# Designing a nanobody against a Hymenobacter transcriptional regulator

Our target was a helix-turn-helix transcriptional regulator from Hymenobacter.

Target sequence: MSEPTPPTLAAQFAQRLLERDAPPPPPSQELEAVLDRIQAWLLPPGGTRDTRTHRRQARMLVALMQHPERSTEQLTAASGLEWRAGSRMSLVLFERGLTHRERRGRYFYHRLTRAAEDALLLVVAG

Starting nanobody: EVQLVESGGGVVQPGGSLRLSCAASGFTLSDYHMYWYRQAAGIERELIARISKDGYPVYVDSVKGRFTISRDNSENTMYLQMNSLRAEDTGLYYCAKFDFGGFGEKLEEIWGQGTLVTVSS

Every structure and binding outcome here was predicted by computation, and none was checked by experiment.

## Candidate 1

We began with His33 to Tyr, Phe98 to Leu and Glu109 to Lys, and predicted affinity increased, making this the current lead. His33 had only grazed the target's Trp41, whereas tyrosine rested against it. Position 98 kept target Ala119 and traded Ala115 for Asp118. Lys109 formed a salt bridge with that same aspartate, and the binder's Leu107 gained contacts with target Trp41 and Ala116. A larger ring and a complementary charge both plausibly helped, but we could not divide the credit.

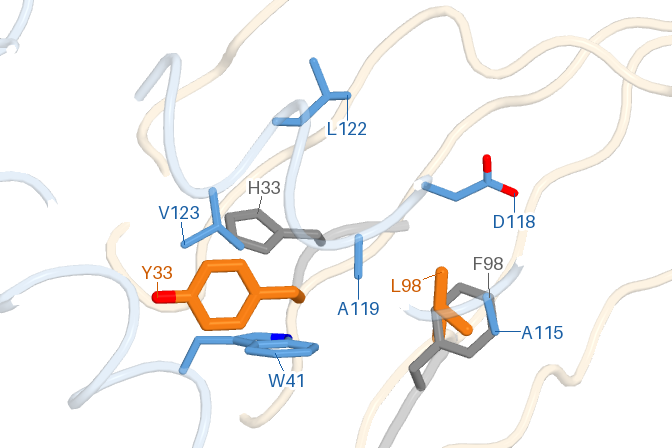
Phe98 to Leu and His33 to Tyr, with old side chains gray, new ones orange, and target residues including Trp41, Asp118 and Ala119 blue. Here and below, any dashes link polar atoms that lie close in one sampled model; the text goes by what most predictions agree on, which may be fewer bonds.

## Candidate 2

Val58 to Leu, Gly101 to Arg and Leu107 to Phe were predicted to be severely damaging. In the current lead, Val58 touched target Leu122 and Ala125, while Leu107, in CDR3, nestled against target Trp41, Ala115 and Ala116. The candidate could not be placed reliably. Every mutation added bulk, so crowding was one possible cause.

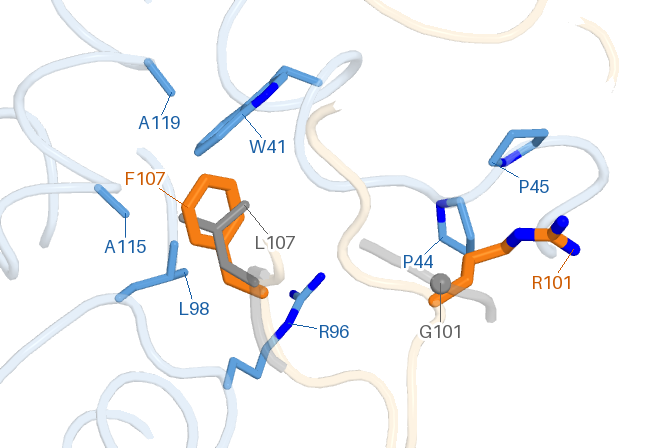
Leu107 to Phe and Gly101 to Arg, with target Trp41, Pro45, Arg96 and Ala115.

## Candidate 3

With Tyr32 to Asn, Val58 to Thr and Phe100 to Val, predicted affinity decreased sharply. Tyr32 had leaned on target Pro45, and Phe100 had sat among the target's Trp41, Leu42, Arg96 and Leu98. No convincing complex emerged, perhaps because losing both rings removed too much nonpolar surface.

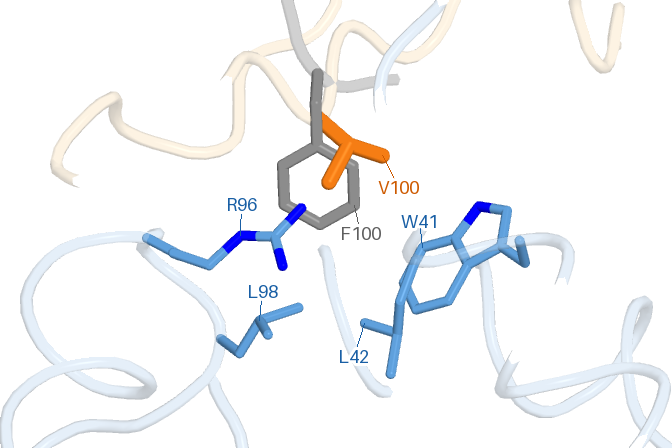
Phe100 to Val, with target Trp41, Leu42, Arg96 and Leu98.

## Candidate 4

Next came Phe100 to Ile alone, which the model made far less likely to bind. It found no dependable arrangement, and here we could blame a single mutation. Isoleucine is hydrophobic too, so the site beside target Trp41 apparently needed something more, probably the reach and flat face of a phenyl ring.

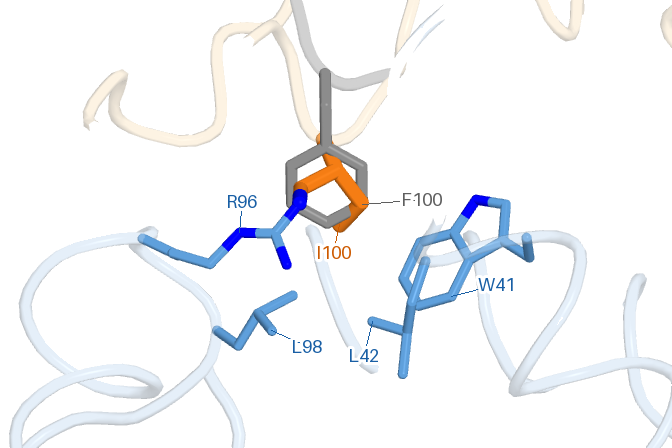
Phe100 to Ile, with target Trp41, Leu42, Arg96 and Leu98.

## Candidate 5

Tyr56 to Phe and Leu107 to Pro were predicted to be tolerated, with no real gain, so the current lead stayed. Position 56 let go of target Pro27 and Gly126. Proline, which has no backbone NH, touched target Arg96 but lost leucine's backbone hydrogen bond to it, along with leucine's other contacts. The nanobody shifted, and its Lys53 and Phe100 found hydrogen bonds to target Leu43 and Arg96, respectively, which may have offset the losses.

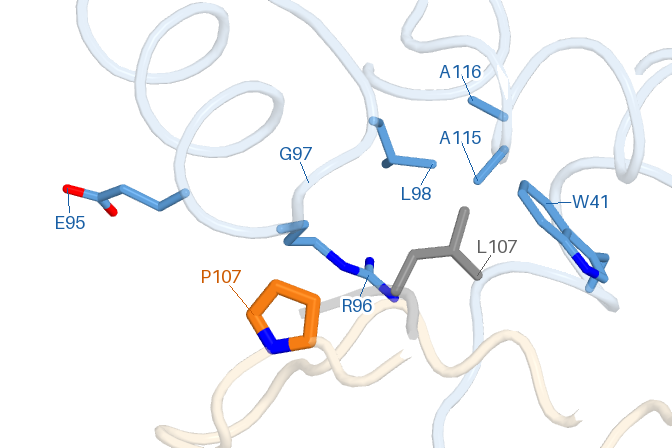
Leu107 to Pro, with target Trp41, Arg96, Ala115 and Ala116.

## Candidate 6

For Leu98 to Trp and Phe103 to Trp, both in CDR3, the predicted effect was strongly negative. The binder's Leu98 had lain against target Asp118 and Ala119, while Phe103 had no consistent partner. Tryptophan may have been too large beside that helix, though we had no reliable structure to check.

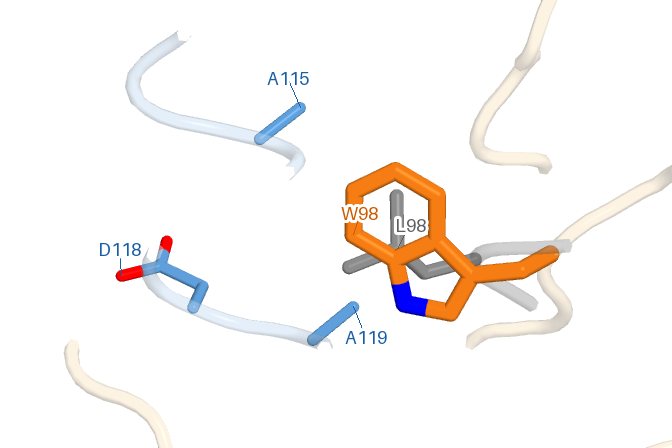
Binder Leu98 to Trp, with target Ala115, Asp118 and Ala119.

## Candidate 7

Tyr35 to Ile, Arg50 to His and Asp99 to Ile were expected to hurt badly. Tyr35 had covered target Ala119 and Leu122, and Arg50 had both touched that leucine and hydrogen-bonded to its backbone. The candidate's placement became uncertain, possibly because the shorter side chains could not reach this helix.

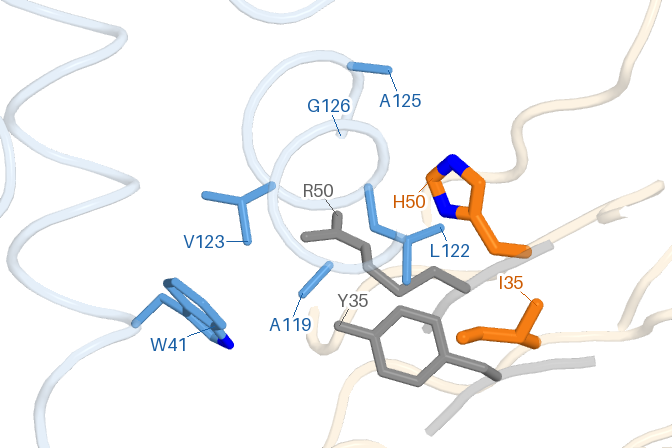
Arg50 to His and Tyr35 to Ile, with target Ala119, Leu122 and Val123.

## Candidate 8

After Gly102 to Tyr and Leu107 to Tyr, predicted affinity decreased. Unlike glycine, Tyr102 spread over target Leu43, Pro44, Pro45 and Arg96, hydrogen-bonding to the Leu43 backbone. But the nanobody shifted: position 107 lost target Trp41, Ala116 and the backbone bond to Arg96, and Phe100 lost target Leu42. The new contacts seemingly did not repay those they displaced.

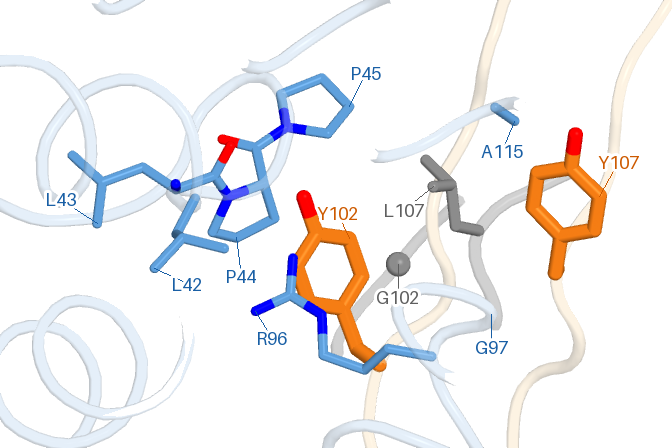
Leu107 to Tyr and Gly102 to Tyr, with the old binder overlaid on the new pose near target Leu43, Pro45, Arg96 and Ala115.

## Candidate 9

On its own, Leu107 to Gln was predicted to be highly damaging, and the model could not settle on a complex. Glutamine could in principle have kept the backbone bond to target Arg96, so suspicion fell on its side chain: a polar amide probably suited the target's Trp41, Ala115 and Ala116 poorly.

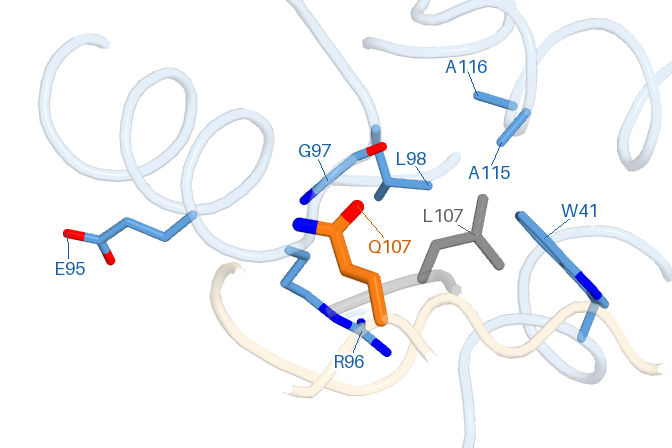
Leu107 to Gln, overlaid on the earlier pose, with target Trp41, Arg96, Ala115 and Ala116.

## Candidate 10

With Lys53 to Arg, in CDR2, predicted affinity increased greatly, and this became the current lead. Lysine had merely brushed target Ala40 and Leu43. Arginine hydrogen-bonded to the backbones of target Ala40, Trp41 and Leu43 and lay against Pro45, although the binder's Tyr56 lost target Pro27.

Why so much, when the charge stayed the same? Here a target helix gave way to a loop, and such places often expose carbonyl oxygens. Arginine's broad guanidinium group could probably span them as lysine's amine could not.

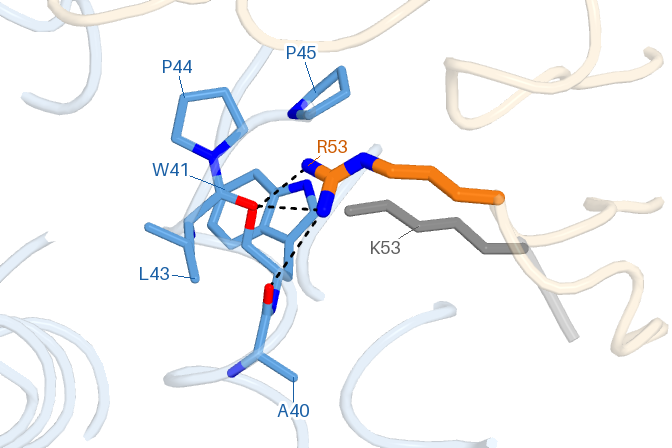
Lys53 to Arg, with target Ala40, Trp41, Leu43 and Pro45.

## Candidate 11

Leu107 to Asn left the nanobody much less likely to bind, by the model. By now this leucine touched the target's Leu98 as well as Trp41, Ala115 and Ala116. Asparagine, like glutamine, yielded no trustworthy complex, strengthening the inference that this patch preferred nonpolar side chains.

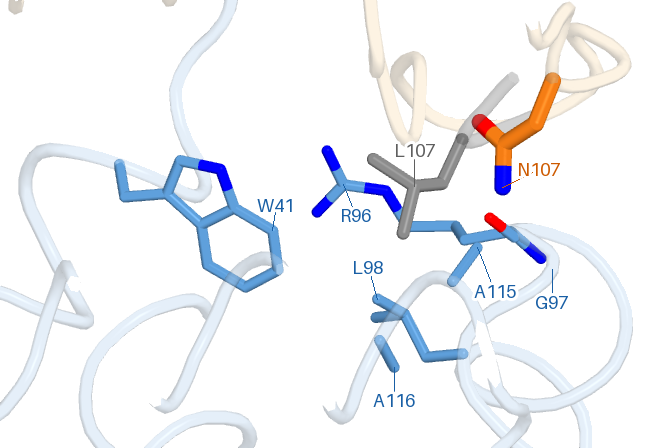
Leu107 to Asn, overlaid on the earlier pose, with target Trp41, Leu98, Ala115 and Ala116.

## Candidate 12

Together, Tyr35 to Phe, Phe100 to Arg and Lys106 to Phe had a large negative predicted effect, and the binding geometry was unresolved. Tyr35 had touched target Leu122, while Phe100 and Lys106 both met target Arg96. Putting a positive charge in a largely hydrophobic site beside that arginine was a plausible culprit, though not an isolated one.

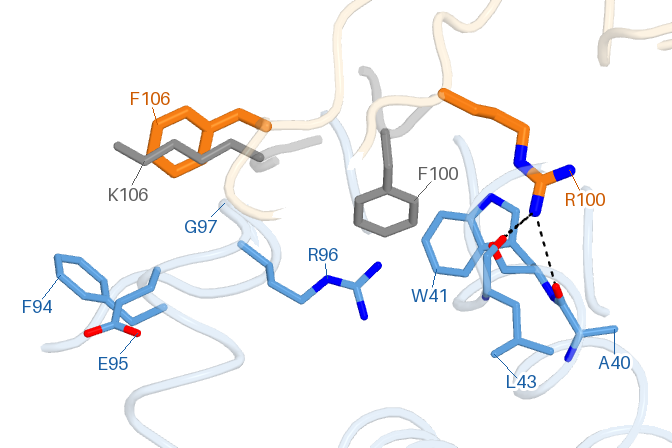
Phe100 to Arg and Lys106 to Phe, with target Trp41, Glu95 and Arg96.

## Candidate 13

Phe100 to Tyr and Phe103 to Trp decreased predicted affinity steeply, leaving no credible placement. Tyrosine's hydroxyl may not have fitted among the target's Trp41, Leu42 and Leu98. However, Phe103 now rested on target Gly47 and Arg49 in the current lead, so either mutation could have been responsible.

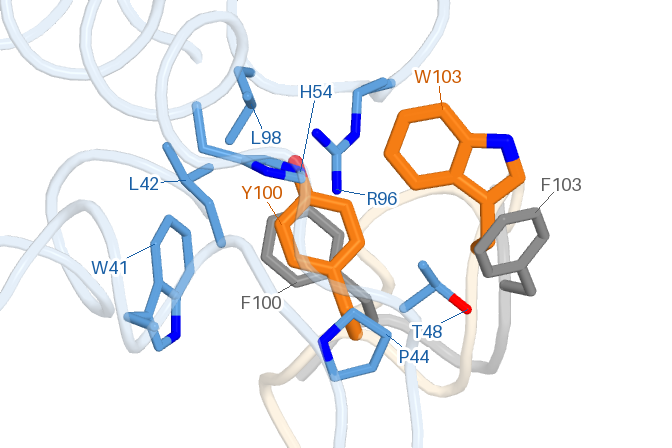
Phe100 to Tyr and Phe103 to Trp, with target Trp41, Leu42, Thr48 and Arg96.

## Candidate 14

Asp99 to Met with Phe100 to Asp was expected to hurt greatly. Asp99 had only skimmed target Trp41, whereas Phe100 had occupied the hydrophobic site beside it. The model could not position this candidate, consistent with the cost of burying a small, charged carboxylate in place of a ring.

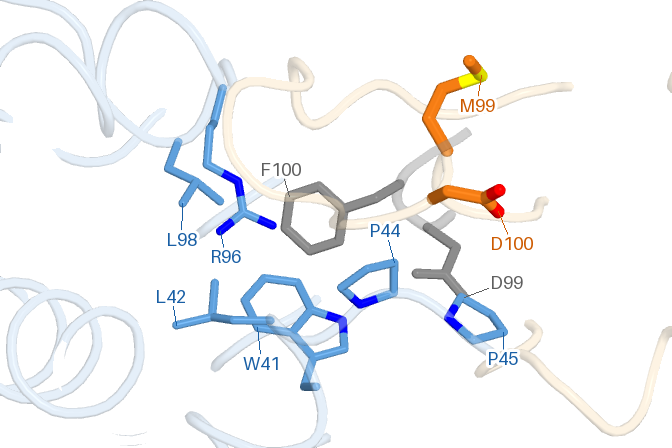
Phe100 to Asp and Asp99 to Met, with target Trp41, Leu42, Arg96 and Leu98.

## Candidate 15

Arg53 to Leu and Leu107 to Gly were predicted to be very damaging, and no clear binding mode remained. Leucine's side chain could not donate arginine's hydrogen bonds to the target backbone, and glycine had no side chain to cover the patch around target Ala115. Either loss might have been enough.

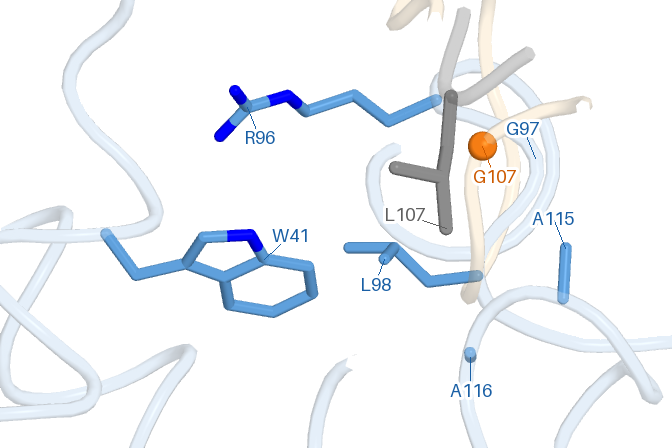
Leu107 to Gly, overlaid on the earlier pose, with target Trp41, Leu98, Ala115 and Ala116.

## Candidate 16

For Lys106 to Asp alone, the predicted effect was heavily negative. Lysine had lain along target Arg96, while aspartate hardly reached it or its neighbour Glu95. You might have expected an acid to suit an arginine, but lysine's long hydrocarbon stem may have mattered more, and target Glu95 may have repelled the new charge.

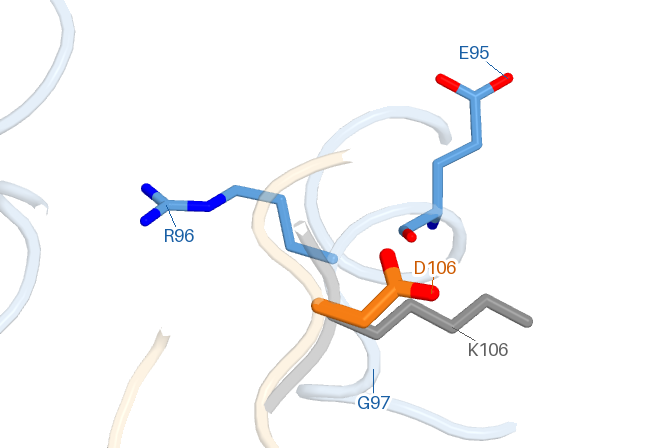
Lys106 to Asp, with target Glu95, Arg96 and Gly97.

## Candidate 17

Val58 to Ala and Gly101 to Ser were predicted to be advantageous, and both entered the current lead. Alanine kept the contact with target Leu122 and gave up Gly126. Serine, like glycine before it, had no lasting target contact. Elsewhere, the binder's Glu105 gained contact with target Pro44 and a backbone hydrogen bond to Arg96. CDR3 may have adjusted subtly, but contacts at the mutated positions did not explain the gain.

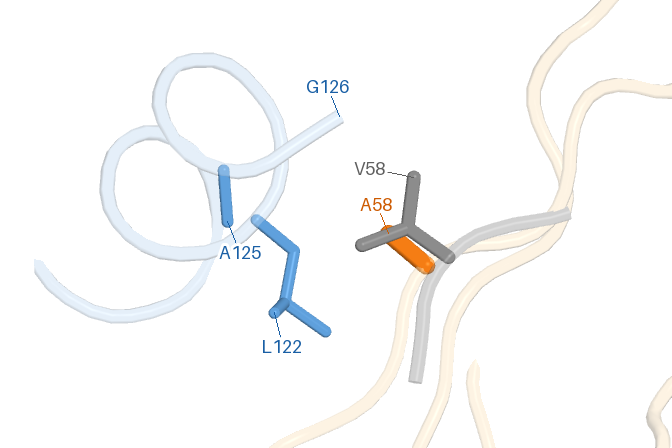
Val58 to Ala, with target Leu122, Ala125 and Gly126.

## Candidate 18

With Arg50 to Lys, Arg53 to His and Leu107 to Trp, the model judged binding far less likely and offered no secure complex. Both arginines had hydrogen-bonded to the target backbone, Arg50 at Leu122 and Arg53 around Trp41. Their shorter replacements may have fallen short, while tryptophan may have overfilled leucine's place.

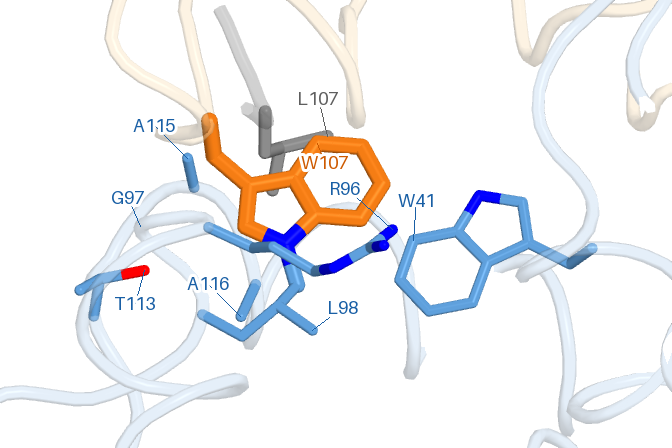
Leu107 to Trp, with target Trp41, Arg96, Leu98 and Ala115.

## What the predictions favored

The best design was candidate 17, with predicted affinity far above the start. It carried His33 to Tyr, Lys53 to Arg, Val58 to Ala, Phe98 to Leu, Gly101 to Ser and Glu109 to Lys.

Final sequence: EVQLVESGGGVVQPGGSLRLSCAASGFTLSDYYMYWYRQAAGIERELIARISRDGYPAYVDSVKGRFTISRDNSENTMYLQMNSLRAEDTGLYYCAKLDFSGFGEKLEKIWGQGTLVTVSS

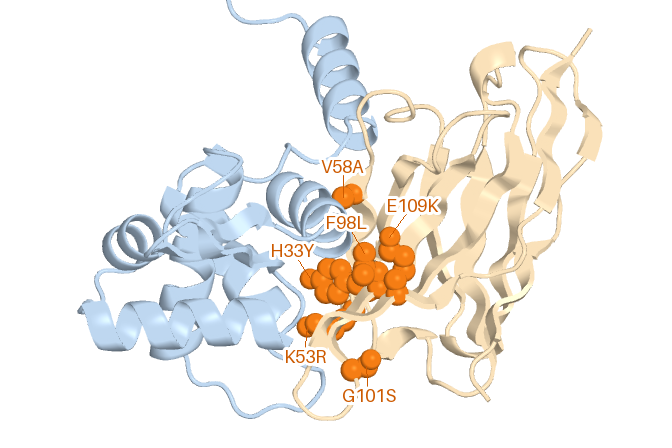
The final complex, with the target pale blue, the binder pale orange and side chains that differ from the start as orange spheres.

So what did this target want? The predictions favored closely fitting nonpolar side chains around its Trp41 and Leu98, supplied by the binder's Phe100 and Leu107. Alongside, they favored Lys106 against target Arg96, with backbone hydrogen bonds from CDR3 to that same residue. Arginine at binder position 53, reaching the backbone at the end of a target helix, gave the clearest single gain.

Along the target helix bearing Asp118, Ala119 and Leu122, the favored design met the aspartate with Tyr37 and Lys109, the alanine with Tyr35 and its own Leu98, and the leucine with Leu47, Arg50 and Ala58.

As for what to avoid in the binder, single mutations argued against isoleucine at 100, polar amides at 107 and aspartate at 106. Combined mutations also cautioned, less directly, against the other replacements tried for Phe100, aromatic rings at 107, and giving up Arg50 or Arg53. Proline at 107 was tolerated in a shifted complex, but overall the predictions favored keeping the phenylalanine and leucine core and adding polar contacts around its edge.